A binder for this site on an SRPBCC family protein from Micrococcaceae had to cover hydrophobic side chains scattered over strands, loops and a helix. It also had to accommodate the charged residues and backbone groups among them, which are costly to take out of water without a polar partner.

Target sequence: MATDPTSASADQKRSALEYAGRSRIGGVALLEEPDDVCELSVESWFPQPADVVIDFCLQRQNFIAIMPDRMQVIWSSTETGQLGGTYHFRWWLKNVIPIQWVAFIDSYTPGHEFSDQQVRGFFRYFHHTHTAVDDGTGSRYTDTLRFAGPFGARVDRAVLLGQMRRTFRARHERMNRMLSVLA

Starting design, a 93-residue minibinder: SEKDKELKEAKKIVKKAIKAAIKELKNDKDMSEEEREKKENELEALVYAKEALEALKAAPKLVDDKRLSELEKQYKDNKDLQKVFKVIRKENS

In silico complex, binder last:
Amino acid sequence: MATDPTSASADQKRSALEYAGRSRIGGVALLEEPDDVCELSVESWFPQPADVVIDFCLQRQNFIAIMPDRMQVIWSSTETGQLGGTYHFRWWLKNVIPIQWVAFIDSYTPGHEFSDQQVRGFFRYFHHTHTAVDDGTGSRYTDTLRFAGPFGARVDRAVLLGQMRRTFRARHERMNRMLSVLA
Amino acid sequence: SEKDKELKEAKKIVKKAIKAAIKELKNDKDMSEEEREKKENELEALVYAKEALEALKAAPKLVDDKRLSELEKQYKDNKDLQKVFKVIRKENS
């Protein structure tokens, strides 16, 4: 089959799964989107160009700095996000409850978009797309999340959607502050 | 009511189990990485179960039965989670 240069290869996906498997108690997350997925989008305008915003998001240190919860890097294959890279964090939910998160970048279009997919973590399925499009003198940045929690979509809508919207609004506020000090 | 009492007891079990797990993760210097991973996975399940119990207080039939069955199998060795899943199954009816 022809490979898509913007999508991670089968070998890259296998490497991420093998890494996640070594940490193993609990299931490996679904890589195929289940029928009961929920979707959430959060959008902001930033005065910086789209490529600057995308490159900002790819830096591991910026990713952890914008989270409202404490994040620790356990291991990553690269410091700057790359197609097929694997990233392992300990996420301190509500800054108190440690959980582990392993994801890999499954698609990347430089200056415009990248996505990451959970291979181990809280969700049965979690896919996160970062998109930026030039808009006037700045850019319009969107986080798009597609996820399925452990108990099904009705619980996810009742419990997770609002929490995730608030988390991503907080991320955007932090992005705005951090982007504003770039030269 | 008996429903409210049972949900309250299940939430108490979950909150106590969460607190104990956090304490153990912080204090047990001899815990292996494998044991730590297992404990963190169980903590995730407890946190989400607490949220599910809260949601069920407002509305029944929120939890997917297939999901619950898979969770019961996945965490068969965790007595606190089994007690909580039993309450969730009952109140989800």

Every structure and binding effect described here was computed, and none was measured. Each trial applied one or more swaps to the reference, meaning the best design up to that point.

Trial 1 made the swap Ala45Met in binder helix 2, where alanine had no lasting contact with the target. Adding it was predicted to make binding tighter. Methionine lay against target Pro150 and Phe151, and binder Leu68 also came to touch Phe151. The longer nonpolar side chain probably filled vacant space beside this target loop. This design became the reference.

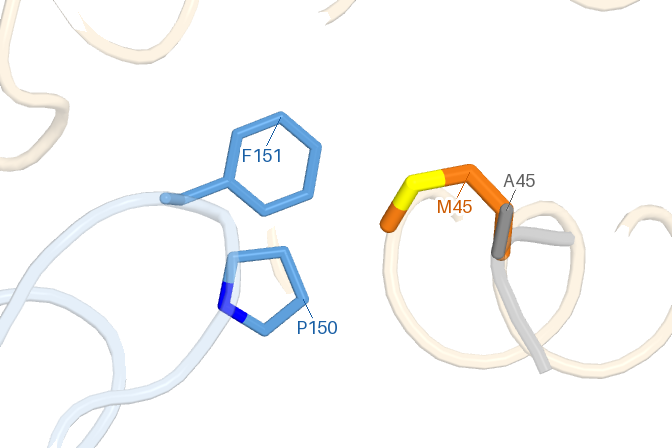
Ala45Met beside target Pro150 and Phe151, with the old side chain in gray, the new one in orange and target residues in blue. These views use one predicted model apiece and draw its polar contacts as dashes; the text goes by what most predictions agree on, which may be fewer bonds.

Trial 2 tested Leu62Phe in a binder loop, where leucine only grazed target Arg154, Val155 and Ala158. Swapped into the reference, it severely impaired modelled binding. Phenylalanine pressed more fully against all three residues, so the contacts did not explain the loss.

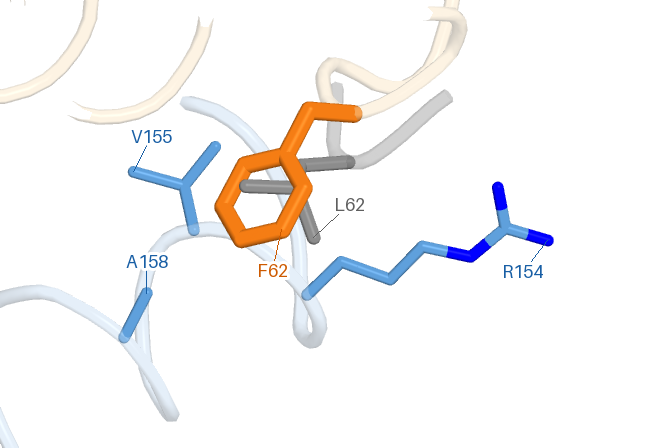
Leu62Phe with target Arg154, Val155 and Ala158.

Trial 3 introduced Phe85Ile in binder helix 4, whose aromatic ring had rested on target Phe151. The change decreased the binder's predicted affinity. Isoleucine made no persistent target contact, and the backbone hydrogen bond between binder Asp64 and target Phe151 disappeared. The cost may have come from unsettling the binder around Phe151, rather than from losing the ring as such.

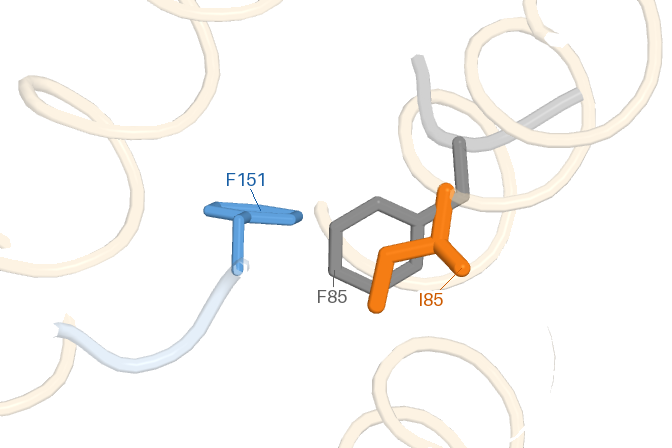
Phe85Ile with target Phe151.

Trial 4 combined Met45Val/Leu62Trp/Arg67Trp. Binder Met45 had covered target Pro150 and Phe151, while Leu62 brushed the target helix. Arg67, in binder helix 3, had touched target Arg124, Pro150 and Phe151 and hydrogen-bonded to the Pro150 backbone. Once these swaps were introduced, the design became a far weaker binder in the prediction. It could not be placed reliably on the target, so there were no new contacts to interpret, and no single swap could be blamed.

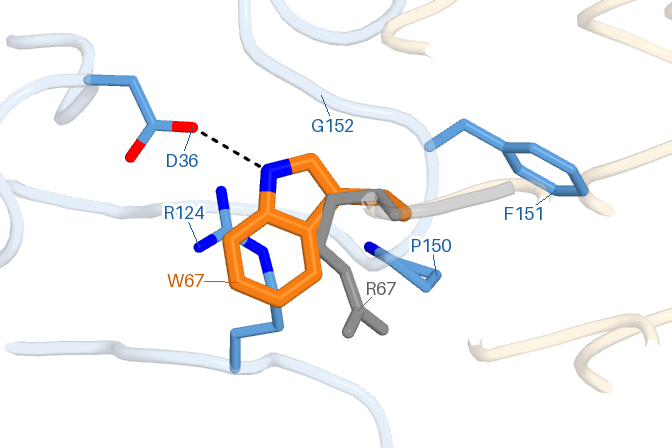
Arg67Trp with target Asp36, Arg124, Pro150, Phe151 and Gly152.

Trial 5 made Ala52Trp in binder helix 2, where the alanine methyl group met target Phe151. Adding it was expected to make binding much weaker. Tryptophan lay on target Val155 and Val159 instead, while binder Tyr48 and Glu51 lost Val159 and binder Leu68 lost Phe151. The bulky indole probably crowded its neighbours out of position.

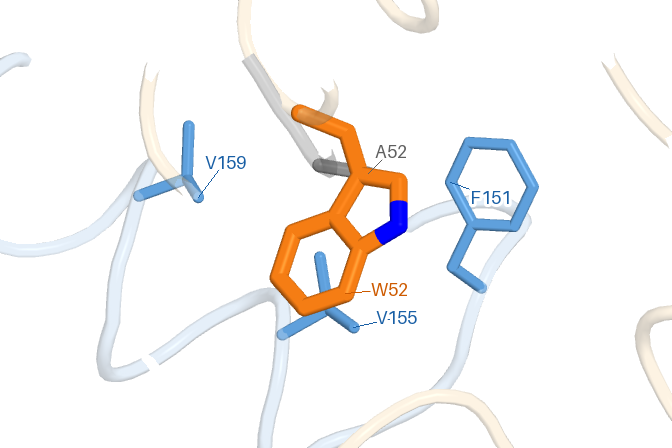
Ala52Trp with target Phe151, Val155 and Val159.

Trial 6 tested Lys61Trp at a binder loop residue whose backbone hydrogen-bonded to target Arg154. Placed in the reference, the swap impaired computed binding. The backbone bond survived and tryptophan added no contact, leaving the cause unclear.

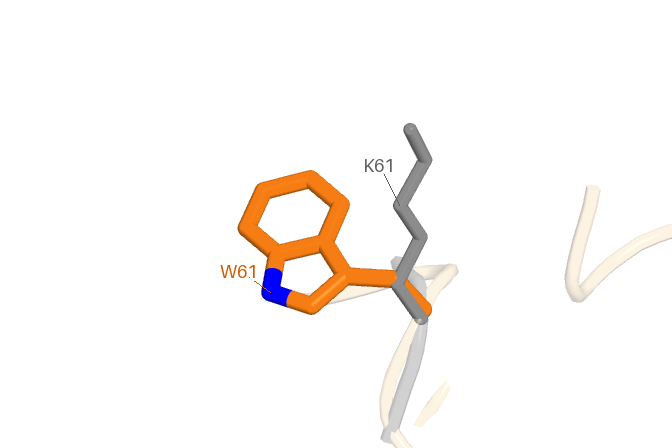
Lys61Trp, with no target residue near enough to be drawn.

Trial 7 introduced Glu44Asn in binder helix 2. Glutamate had touched target Ile99 and Phe122 and hydrogen-bonded to the backbone of target Gln100. The change increased the binder's predicted affinity. Asparagine kept the Phe122 contact and bonded to the backbone of target Pro98 instead. A short, neutral amide probably suited this largely hydrophobic strand better than a carboxylate, which is harder to strip of water. The swap was carried forward.

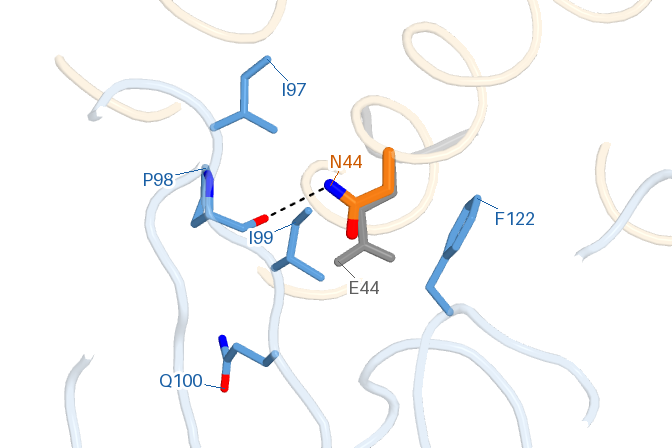
Glu44Asn with target Ile97, Pro98, Ile99, Gln100 and Phe122.

Trial 8 combined Tyr48Leu/Ala52Val/Leu71Gln. Binder Tyr48 had spanned target Phe122, Pro150, Phe151, Val155, Val159 and Leu160 and hydrogen-bonded to Asp156. Binder Ala52 had touched target Phe151, and Leu71, in binder helix 3, both Pro150 and Phe151. With the three swaps in place, the design became a tighter binder in the model.

Leu48 kept target Phe122, Pro150, Phe151 and Leu160, Val52 reached Val155 as well as Phe151, and Gln71 added a hydrogen bond to the Pro150 backbone without giving up its packing. Binder Glu40 also gained a salt bridge to target Arg90. Redistributed packing and the new polar bonds may all have helped, but their shares could not be separated. All three swaps entered the reference.

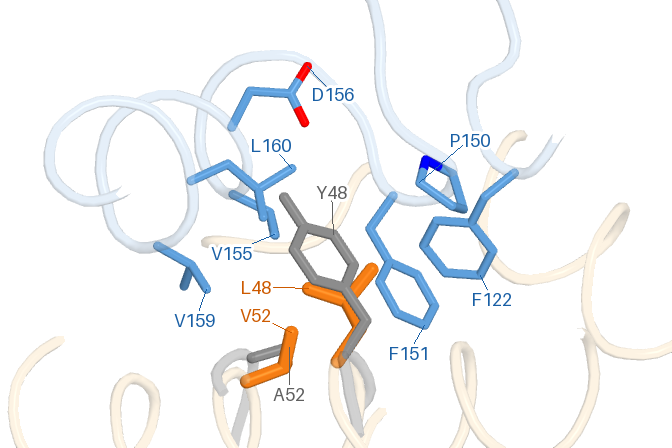
Tyr48Leu and Ala52Val with target Phe122, Pro150, Phe151, Val155, Asp156, Val159 and Leu160.

Trial 9 made Val63Glu in the binder loop, where valine sat against target Phe151 and Val155. Adding it was predicted to weaken binding. Glutamate only skimmed those residues, and the salt bridge from binder Glu40 to target Arg90 was lost, as was the contact of binder Ile22 with target Ile97. A charged group was probably a poor cover for this nonpolar patch.

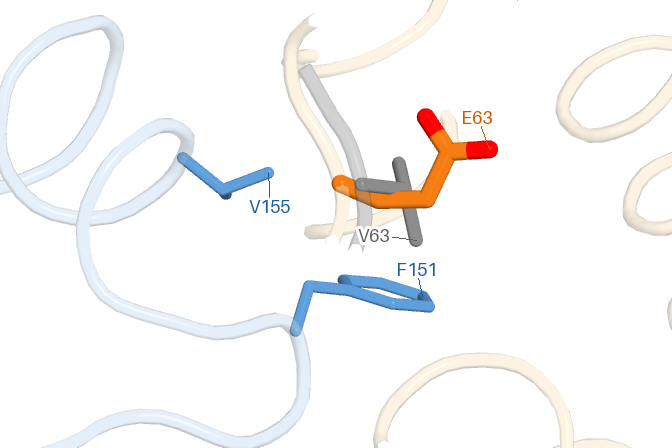
Val63Glu with target Phe151 and Val155.

Trial 10 tested Arg67Lys. The binder's arginine had lain against target Phe151 and Arg124, close to the latter's positive charge. Swapped into the reference, lysine left modelled binding about the same. It kept both contacts and the same pairing of like charges, so the two long, basic side chains appeared interchangeable here. The reference retained arginine.

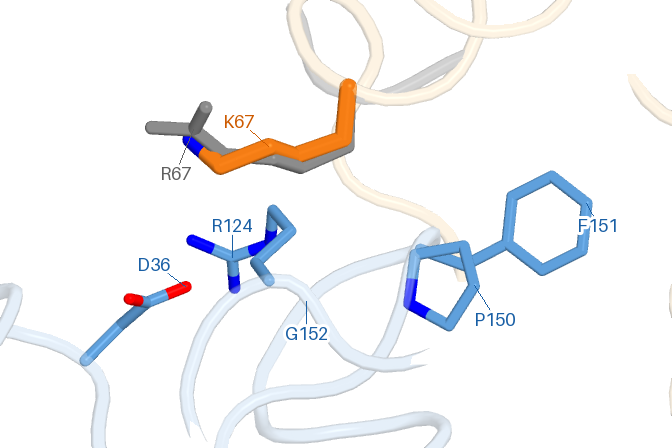
Arg67Lys with target Asp36, Arg124, Pro150, Phe151 and Gly152.

Trial 11 combined Ile22Trp/Leu62Trp/Asp64Tyr. Ile22, in binder helix 1, had touched target Val96 and Ile97. In the binder loop, Leu62 had lightly contacted target Phe151 and the adjoining helix, and Asp64 had shared a backbone hydrogen bond with Phe151. Together the changes greatly decreased predicted affinity. Trp22 met target Trp92 and Val96, Trp62 met Val155 and Ala158, and Tyr64 lay on Gly152 without the backbone bond. Losing that bond may have mattered, as may placing another aromatic ring at position 62, but the trial isolated neither.

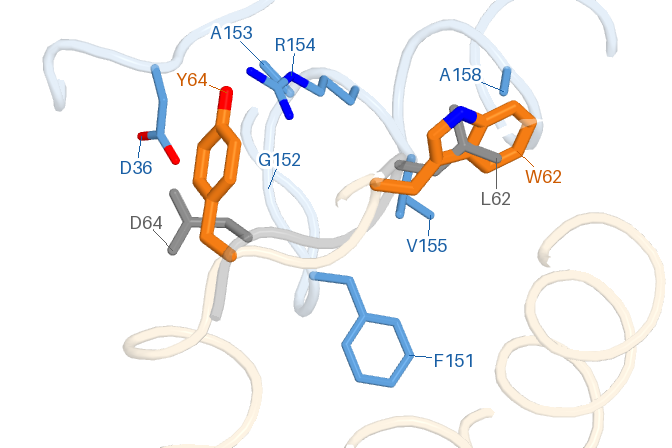
Leu62Trp and Asp64Tyr with target Phe151, Gly152, Arg154, Val155 and Ala158.

Trial 12 introduced Leu48Glu, where the binder's leucine touched target Phe122, Pro150, Phe151 and Leu160. With this swap, the design was computed to be neither a clearly tighter nor a clearly weaker binder. Glutamate kept all those contacts except Pro150, perhaps through its methylene groups. However, it lay near the like charge of target Asp156, and binder Glu40 lost its salt bridge, so the contacts explained the tolerance only partly. Leucine stayed in the reference.

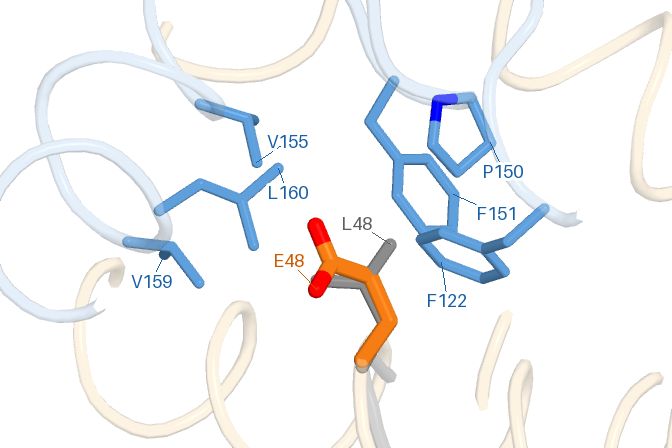
Leu48Glu with target Phe122, Pro150, Phe151, Val155, Val159 and Leu160.

Trial 13 combined Ile22Val/Glu51Asp/Phe85Asn. Binder Ile22 had rested on target Val96 and Ile97, Glu51 on target Val159, and Phe85 on target Phe151. Adding the set was expected to make little difference to binding. Val22 kept only Val96 and Asn85 scarcely reached Phe151, while Asp51 held Val159 and hydrogen-bonded to target Gln163. Gains may have offset losses, or each effect may have been small. The set was not kept.

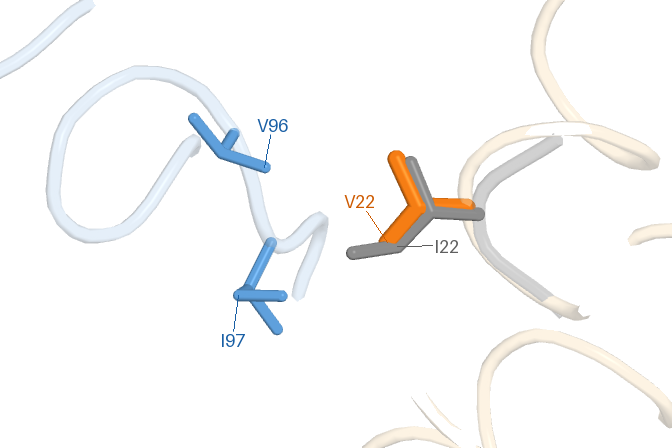
Ile22Val with target Val96 and Ile97.

Trial 14 tested Ile22Tyr/Glu40Asp/Arg67Gln. Binder Ile22 had touched target Val96 and Ile97, and binder Arg67 target Arg124 and Phe151. Binder Glu40 had paired with target Arg90, touched Pro98 and hydrogen-bonded to Gln100. Placed in the reference, the swaps impaired predicted binding. Asp40 preserved the glutamate's interactions and Gln67 hydrogen-bonded to Arg124, but binder Tyr22 and Leu43 both lost target Ile97. Poorer coverage of that strand may have outweighed the relief of charge repulsion, though no one swap could be singled out.

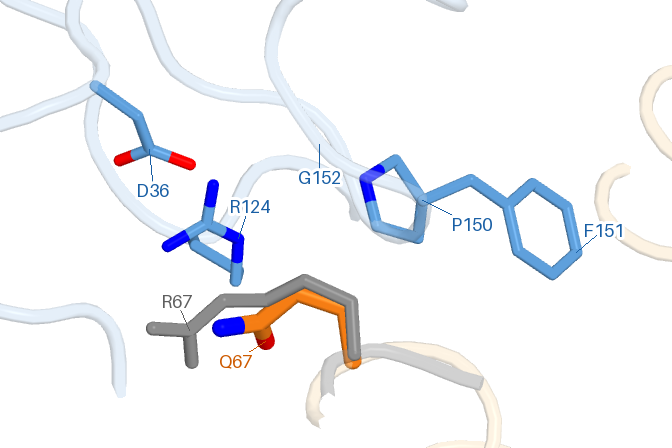
Arg67Gln with target Asp36, Arg124, Pro150, Phe151 and Gly152.

Trial 15 made Leu62Asn, where the binder's leucine lay loosely against target Phe151, Arg154, Val155 and Ala158. The change decreased computed affinity. Asparagine contacted only Arg154. Since phenylalanine had also fared poorly, a medium-sized aliphatic side chain may have best supported the shape of this binder loop.

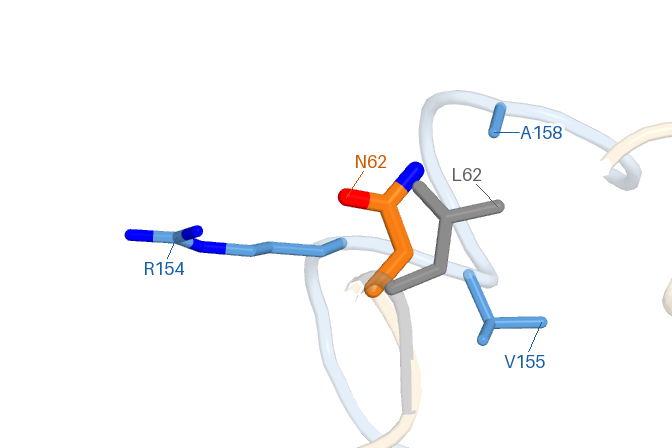
Leu62Asn with target Arg154, Val155 and Ala158.

The best design overall was the reference established in trial 8, carrying Glu44Asn/Ala45Met/Tyr48Leu/Ala52Val/Leu71Gln. It was predicted to bind far better than the starting design, and its interface was modelled with confidence.

Final sequence: SEKDKELKEAKKIVKKAIKAAIKELKNDKDMSEEEREKKENELNMLVLAKEVLEALKAAPKLVDDKRLSEQEKQYKDNKDLQKVFKVIRKENS

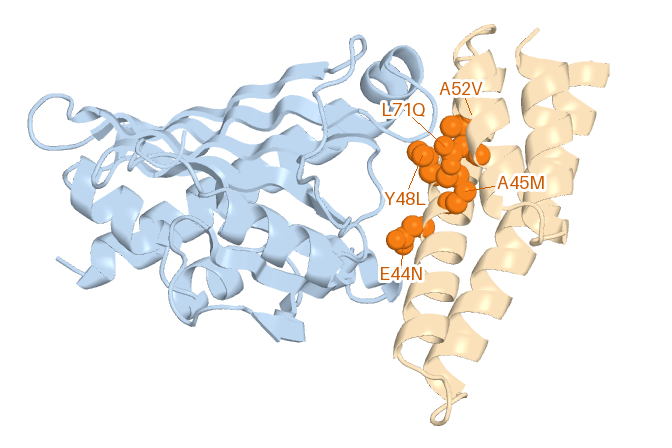
The final complex, with the target in pale blue, the binder in pale orange and the side chains that differ from the start as orange spheres.

The predictions favored a binder that surrounded target Phe151 and its hydrophobic neighbours with nonpolar side chains: Met45, Leu48, Val52, Val63, Leu68 and Phe85. Single swaps supported a long side chain at 45, valine over glutamate at 63 and phenylalanine over isoleucine at 85, whereas 48 tolerated glutamate and 67 accepted either arginine or lysine. Binder Ile22, Leu43 and Val47 covered a second patch around target Ile97.

Among polar groups, the predictions favored a neutral amide bonded to the target backbone at binder position 44, and possibly at 71, which changed only alongside other swaps. The best design also held backbone hydrogen bonds at binder positions 61 and 64, and salt bridges from Glu33 and Glu40 to target Arg90. The predictions argued against tryptophan at 52 or 61, a negative charge at 63, and aromatic or small polar replacements for Leu62, even though that leucine hardly touched the target.